The starting design is an antibody Fv directed at a GCN5 family acetyltransferase from Paenibacillaceae. It sits on the target mainly through its three VH CDRs, with a smaller contribution from VL.

Target (possibly one domain of the protein): MEEKFAFPELETERLYIRVLQESDSTAVFRHFADEEVTRYMDIPPCKELAEASEIIRFHTEDPGCRWGIFDKATGQLAGTLGYHCWVTGEQSRAEIGYDLSSGWWGRGLMTEAISPVIRFGFGDMGLELIEATADPANERSARLLERLGFQHKEELVDGLVYYFLPKPEAGE

Starting Fv: VH: EVQLQQSGVELVRAGSSVKMSCKASGYRKAYNSFNWVKQRPGQGLEWIGYNYVYLTNATYNEKFKGKTTLTVDKSSNTAYMQLRSLTSEDSAVYFCARARYRRGVYSMFYWGQGTTLTVSS VL: DIQMTQIPSSLSASLGDRVSISCRASQDIDGKLNWYQQKPDGTIKLLIYFFDTLYSGVPSRFSGSGSGTDYSLTISNLEQEDIATYFCQQTYSDVLTFGGGTKLEIK

All structures here are predicted, and each mutation's effect is inferred from the modelled interface, with nothing measured. Numbering runs sequentially along each chain. Binder residues are marked VH or VL, and the rest belong to the target.

In CDR-H1, VH K29 forms a salt bridge with target E95, while VH Y31 lies against D42 and I43 and hydrogen bonds to H59. CDR-H2 covers the helix carrying E51, E54, I55 and F58. CDR-H3 follows the stretch from R39 to P45 and reaches across to D135 and D158. VL Y55 meets the loop at D158 and G159, and VL D94 pairs with K47. Each round starts from the best design so far, the parent.

## Round 1

VH Y31S with VL Y55V/S56T is predicted to be very harmful. Serine cannot fill the space VH Y31 occupies beside D42 and I43, and valine lacks the hydroxyl that VL Y55 offers the D158 backbone. VL S56 only grazes the target in the parent. The mutant cannot be placed reliably, so the missing tyrosines are a plausible explanation at most.

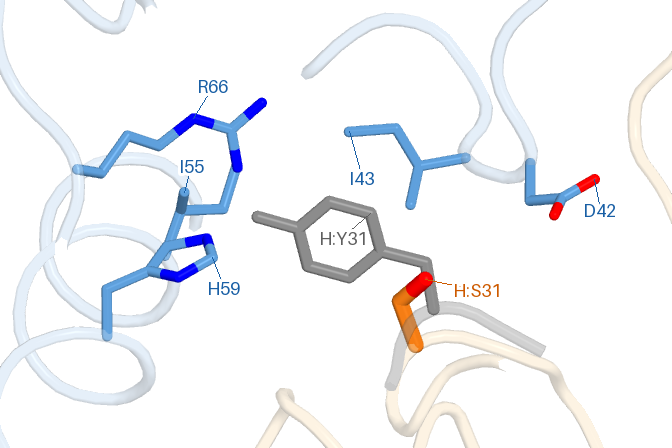
VH Y31S near target D42, I43 and H59, with the old side chain gray, the new one orange and target residues blue. In every panel, a dashed line is a polar contact in that particular model; only those that persist from model to model count as bonds in the text.

## Round 2

With VH Y52R/R102Q/Y106F, the modelled interaction gets stronger, and this becomes the parent. VH Q102 gives up the arginine's salt bridges to D42 and D135 and its contacts with Y40 and L160, making just a hydrogen bond to D135. Next door, VH R103 picks up a salt bridge to D135, which may compensate, and VH Y31 gains contact with F58. VH R52 only brushes P44 and E51, where the tyrosine rested on P44, and VH 106 has no steady contact before or after. No single mutation can be credited.

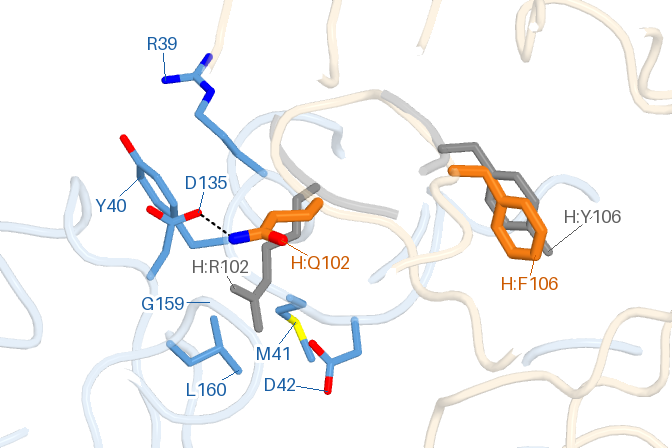
VH R102Q/Y106F, with target Y40, D42, D135 and L160.

## Round 3

VH A30M/Y31I/R52W makes the modelled interaction much weaker, so the parent stays. VH W52 lies against I43 and P44, but CDR-H1 shifts. VH 30 trades F58 for D42, and VH I31 leaves the tyrosine's site among D42, I43, F58 and H59 to skim D158. The salt bridge from VH K29 to E95 also goes, suggesting that the loop no longer seats as it did.

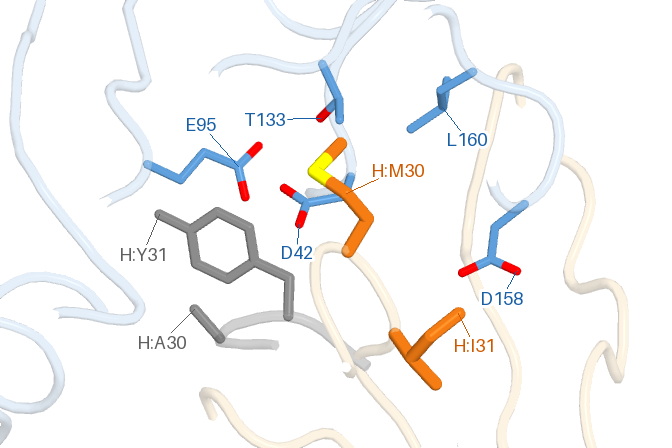
VH A30M/Y31I near target D42, E95 and D158, with the old binder laid onto the new pose.

## Round 4

VH Y31I/R100K/Y110F is predicted to do substantial harm, and no dependable pose emerges. Isoleucine cannot reproduce the hydrogen bond from VH Y31 to H59. Lysine keeps the charge of VH R100 but loses its flat guanidinium group, which may matter for lying against D42 and L160 while bonding to the D158 backbone. VH Y110 has no steady contact to lose.

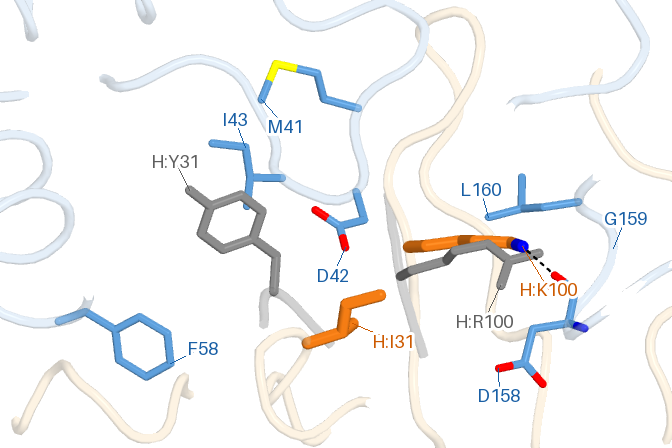
VH Y31I/R100K, with target D42, I43, F58, D158 and L160.

## Round 5

Combining VH M108F with VL Y55F weakens the modelled interaction. VL F55 still rests on D158 and G159, but without a hydroxyl it loses the hydrogen bonds to their backbone. VH 108 makes no steady target contact in either form, so any effect there is probably indirect. VH K29 gains a salt bridge to D42 and VH F106 meets P44, leaving the cause of the decline unclear. The round 2 design remains the parent.

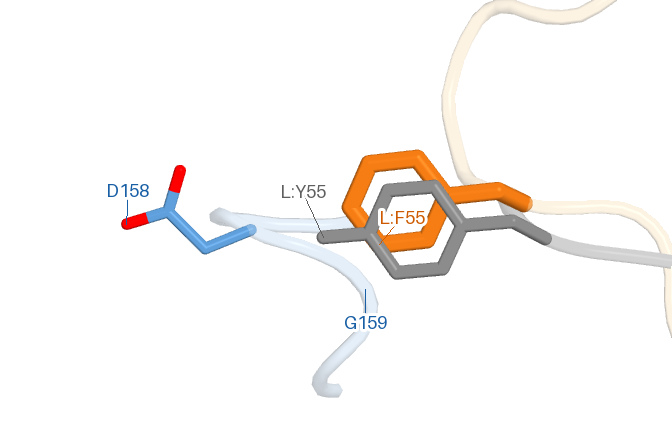
VL Y55F beside target D158 and G159.

## Round 6

VH A30P/N32G with VL Y55F is predicted to be helpful, and all three mutations carry forward. VH P30 sits against H84, whereas the alanine touched F58, and VH 32 still only grazes D42. Proline restricts the backbone and glycine frees it, so together they may reseat CDR-H1. Consistent with that, VH K29 now leans on D42 and VH Y31 reaches I55. VL F55 again loses its hydrogen bonds but stays on D158, so that hydroxyl is dispensable in this setting.

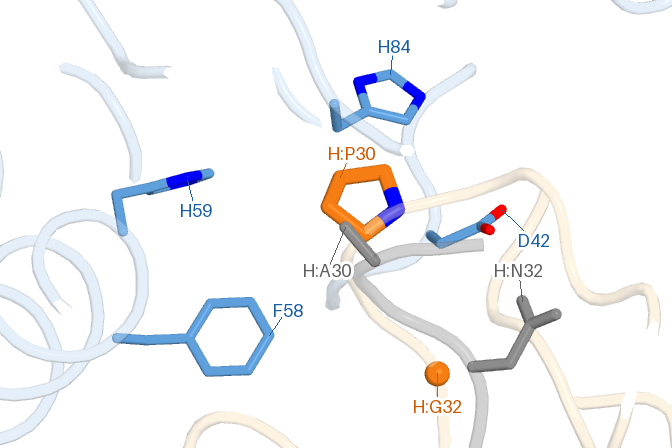
VH A30P/N32G, with target D42, F58, H59 and H84.

## Round 7

After VH Y31R/G32A, the modelled interaction is far weaker. VH R31 makes a salt bridge to D42, but abandons I43, I55, F58 and H59 and brings its positive charge close to target R66. An ion pair seems a poor exchange for an aromatic ring in this partly hydrophobic site. VH A32, like the glycine, hardly meets D42.

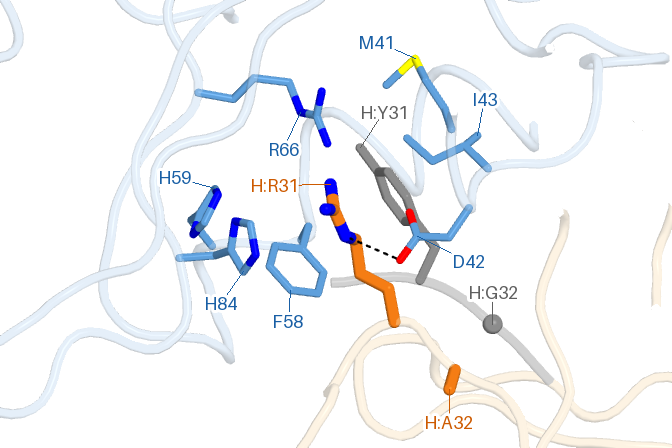
VH Y31R/G32A among target D42, I43, F58, H59 and R66.

## Round 8

VH G26T/Y31D with VL F55E is strongly harmful in the prediction. No reliable pose is available, but the parent suggests charge repulsion: VH D31 would sit near D42, and VL E55 near D158, each replacing a ring with an acid. VH G26, which lightly touches D158, also acquires a branched side chain.

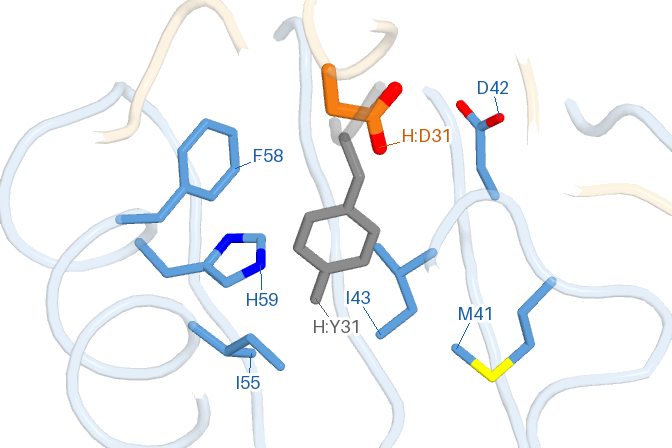
VH Y31D, with target D42, I43, I55, F58 and H59.

## Round 9

VH R28T/Y101T/Q102T greatly weakens the modelled interaction. In the parent, VH R28 forms salt bridges with E95 and E131 and contacts H84 and Y162, whereas threonine just reaches C85. VH T101 makes a backbone hydrogen bond to D42 but no longer covers I43, P44 and P45. VH T102 keeps the hydrogen bond to D135, making the other two mutations the likelier causes.

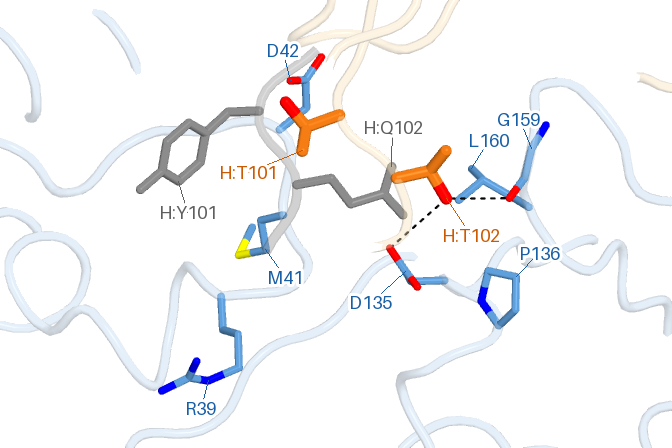
VH Y101T/Q102T near target R39, M41, D42 and D135.

## Round 10

The prediction for VH Y54F/Y101K is a much weaker interaction. VH F54 preserves the contacts with I43, I55 and F58, so suspicion falls on VH K101, which leaves the nonpolar I43 to P45 patch for R39 and M41. Its neighbours rearrange too: despite some new contacts, VH Q102 loses its hydrogen bond to D135 and VH R103 its backbone pairing with R39.

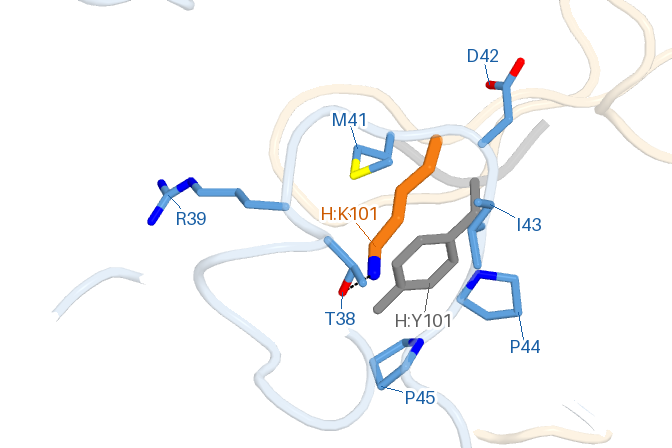
VH Y101K, with target R39, M41, I43, P44 and P45.

## Round 11

VH V53S with VL K32R/F55I is predicted to be very harmful. VH S53 keeps little of the valine's contact with F58, and VL I55 drops away from D158, as does VH F109. VL R32 gains a salt bridge to E35, and VL Y49 replaces VH Q102 as a hydrogen bond partner for D135. These polar gains apparently fail to make up for the lost packing.

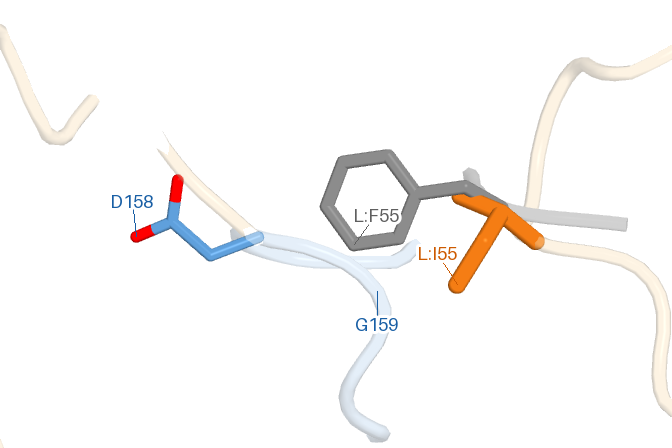
VL F55I beside target D158 and G159.

## Round 12

With VH R28T/G32L/Q102R, the modelled interaction gets weaker. Restoring VH R102 recovers the salt bridges to D42 and D135, and VH L32 makes fuller contact with D42. Against that, VH T28 again forfeits E95 and E131, VH Y31 loses F58, and VH F106 loses P44. Both designs with VH R28T fare badly, which hints that this arginine is useful, though neither isolates it.

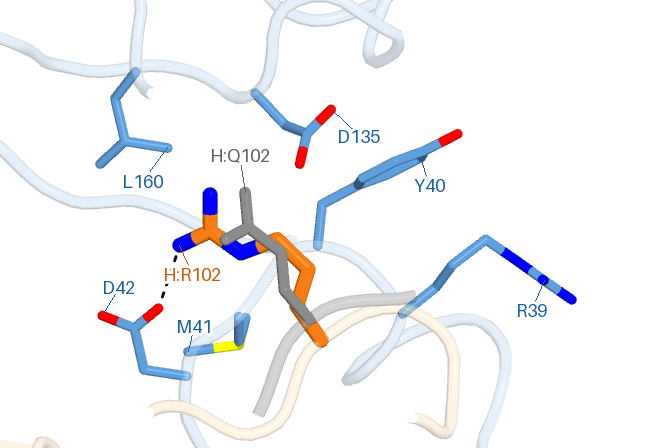
VH Q102R among target Y40, D42 and D135.

## Round 13

VH Y31M/Y54F/Y101N comes out as highly harmful in the model, which finds no trustworthy placement. VH Y54F kept its contacts in round 10, so the likelier problem is removing both the VH Y31 and VH Y101 rings, which in the parent cover the target from D42 to P45.

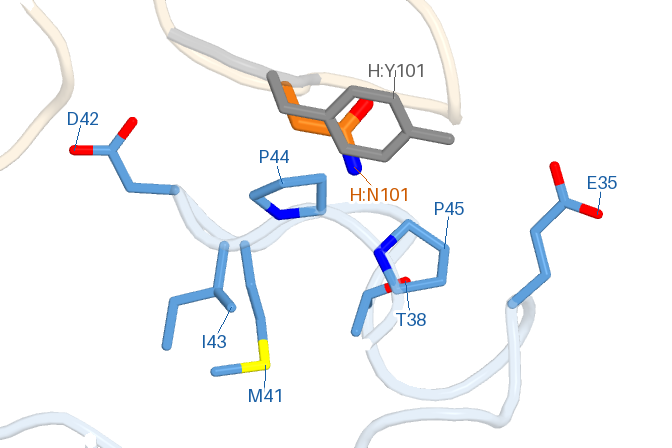
VH Y101N, with target D42, I43, P44 and P45.

## Round 14

VH Y31L with VL Y49L is predicted to be harmful, though less severely than the earlier designs that replace VH Y31. VH L31 retains D42, I43 and F58 but loses I55 and the hydrogen bond to H59, so a hydrophobic side chain may do part of the tyrosine's job. VL L49 gives up a marginal contact with D135, and VH V53 comes off F58.

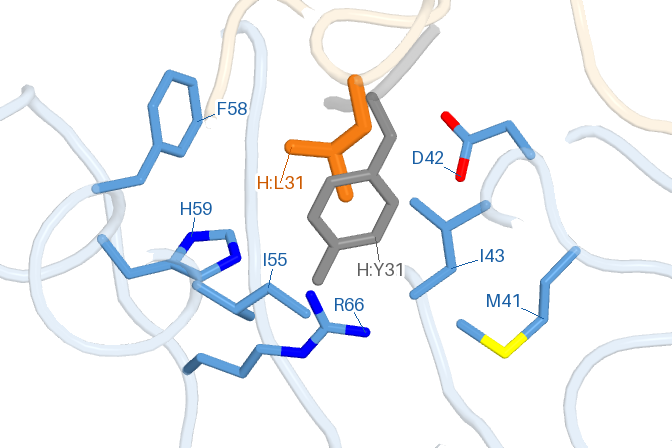
VH Y31L among target D42, I43, I55, F58 and H59.

## Round 15

VH V53I/Y110E with VL D94E leaves the modelled interaction far weaker, with no reliable pose. Two changes are conservative, adding a carbon where VH V53 meets F58 and where VL D94 pairs with K47. VH E110 would put an acid near D158, so repulsion is possible, but a poor fit at the other sites cannot be excluded. The round 6 design is still the parent.

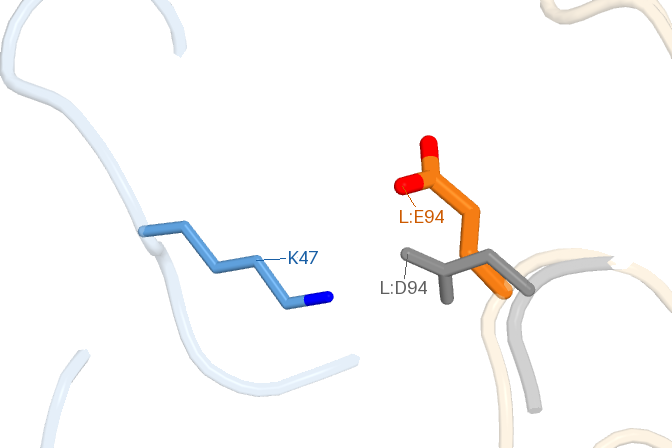
VL D94E beside target K47.

## Round 16

VH F109L with VL L96F strengthens the modelled interaction, and both mutations are kept. Their own contacts do not explain it: VH L109 loses the phenylalanine's contact with D158, and VL 96 has no steady target contact either way. Elsewhere, VH R52 gains a salt bridge to E51, VH K74 gains one to D62, and VL S56 bonds to the G159 backbone, while VH V2, VH K29 and VH Y31 lose the contacts gained in round 6. Repacking between VH and VL may be adjusting how the Fv sits.

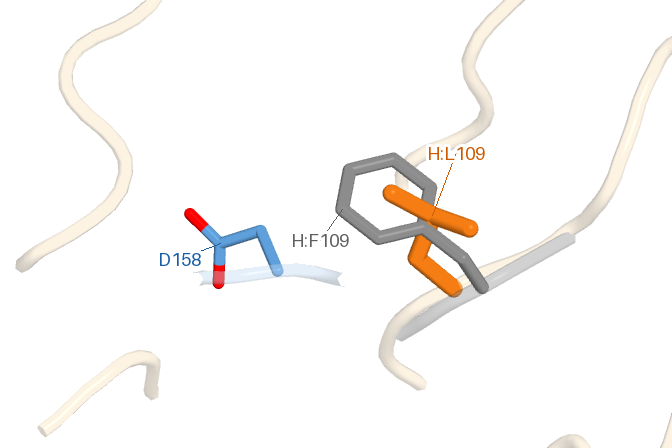
VH F109L near target D158.

## The resulting design and what the target wants

The round 16 design is the best overall, with a confidently modelled interface and a much stronger predicted interaction than the start. It carries VH A30P/N32G/Y52R/R102Q/Y106F/F109L and VL Y55F/L96F.

Final Fv: VH: EVQLQQSGVELVRAGSSVKMSCKASGYRKPYGSFNWVKQRPGQGLEWIGYNRVYLTNATYNEKFKGKTTLTVDKSSNTAYMQLRSLTSEDSAVYFCARARYQRGVFSMLYWGQGTTLTVSS VL: DIQMTQIPSSLSASLGDRVSISCRASQDIDGKLNWYQQKPDGTIKLLIYFFDTLFSGVPSRFSGSGSGTDYSLTISNLEQEDIATYFCQQTYSDVFTFGGGTKLEIK

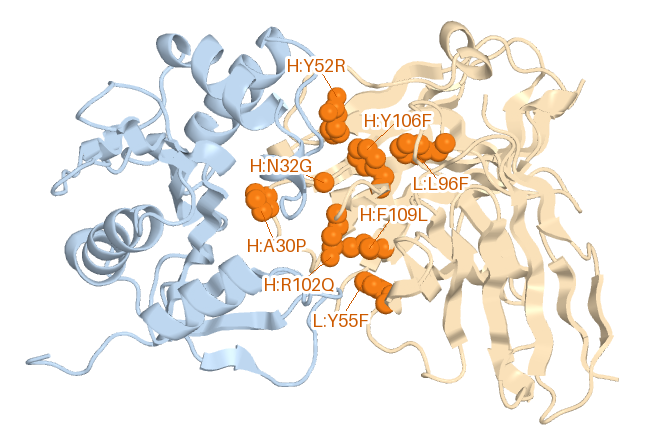
The final complex, with the target pale blue, the binder pale orange and side chains that differ from the start as orange spheres.

The predictions favor aromatic rings over the target's I43 to P45 loop and the helix bearing I55 and F58. Keep tyrosine at VH 31, where it also bonds to H59, and at VH 101, with another ring at VH 54. Every design replacing VH Y31 or VH Y101 does worse, although all carry other mutations. At VL 55, a ring against D158 is favored, with or without its hydroxyl.

Around that core, the models favor basic residues facing target acids: VH R28 at E131, VH K29 at E95, VH R52 at E51, VH K74 at D62 and VH R103 at D135. VL D94 supplies the opposite pairing with K47, VH R100 holds the D158 backbone, and a neutral hydrogen bonding residue suffices at VH 102. VH P30 with VH G32, and VH L109 with VL F96, appear in favored combinations, perhaps because they position the other contacts.

The predictions argue against shrinking or charging the core aromatics, placing acids near D42 or D158, and giving up established packing for an extra salt bridge.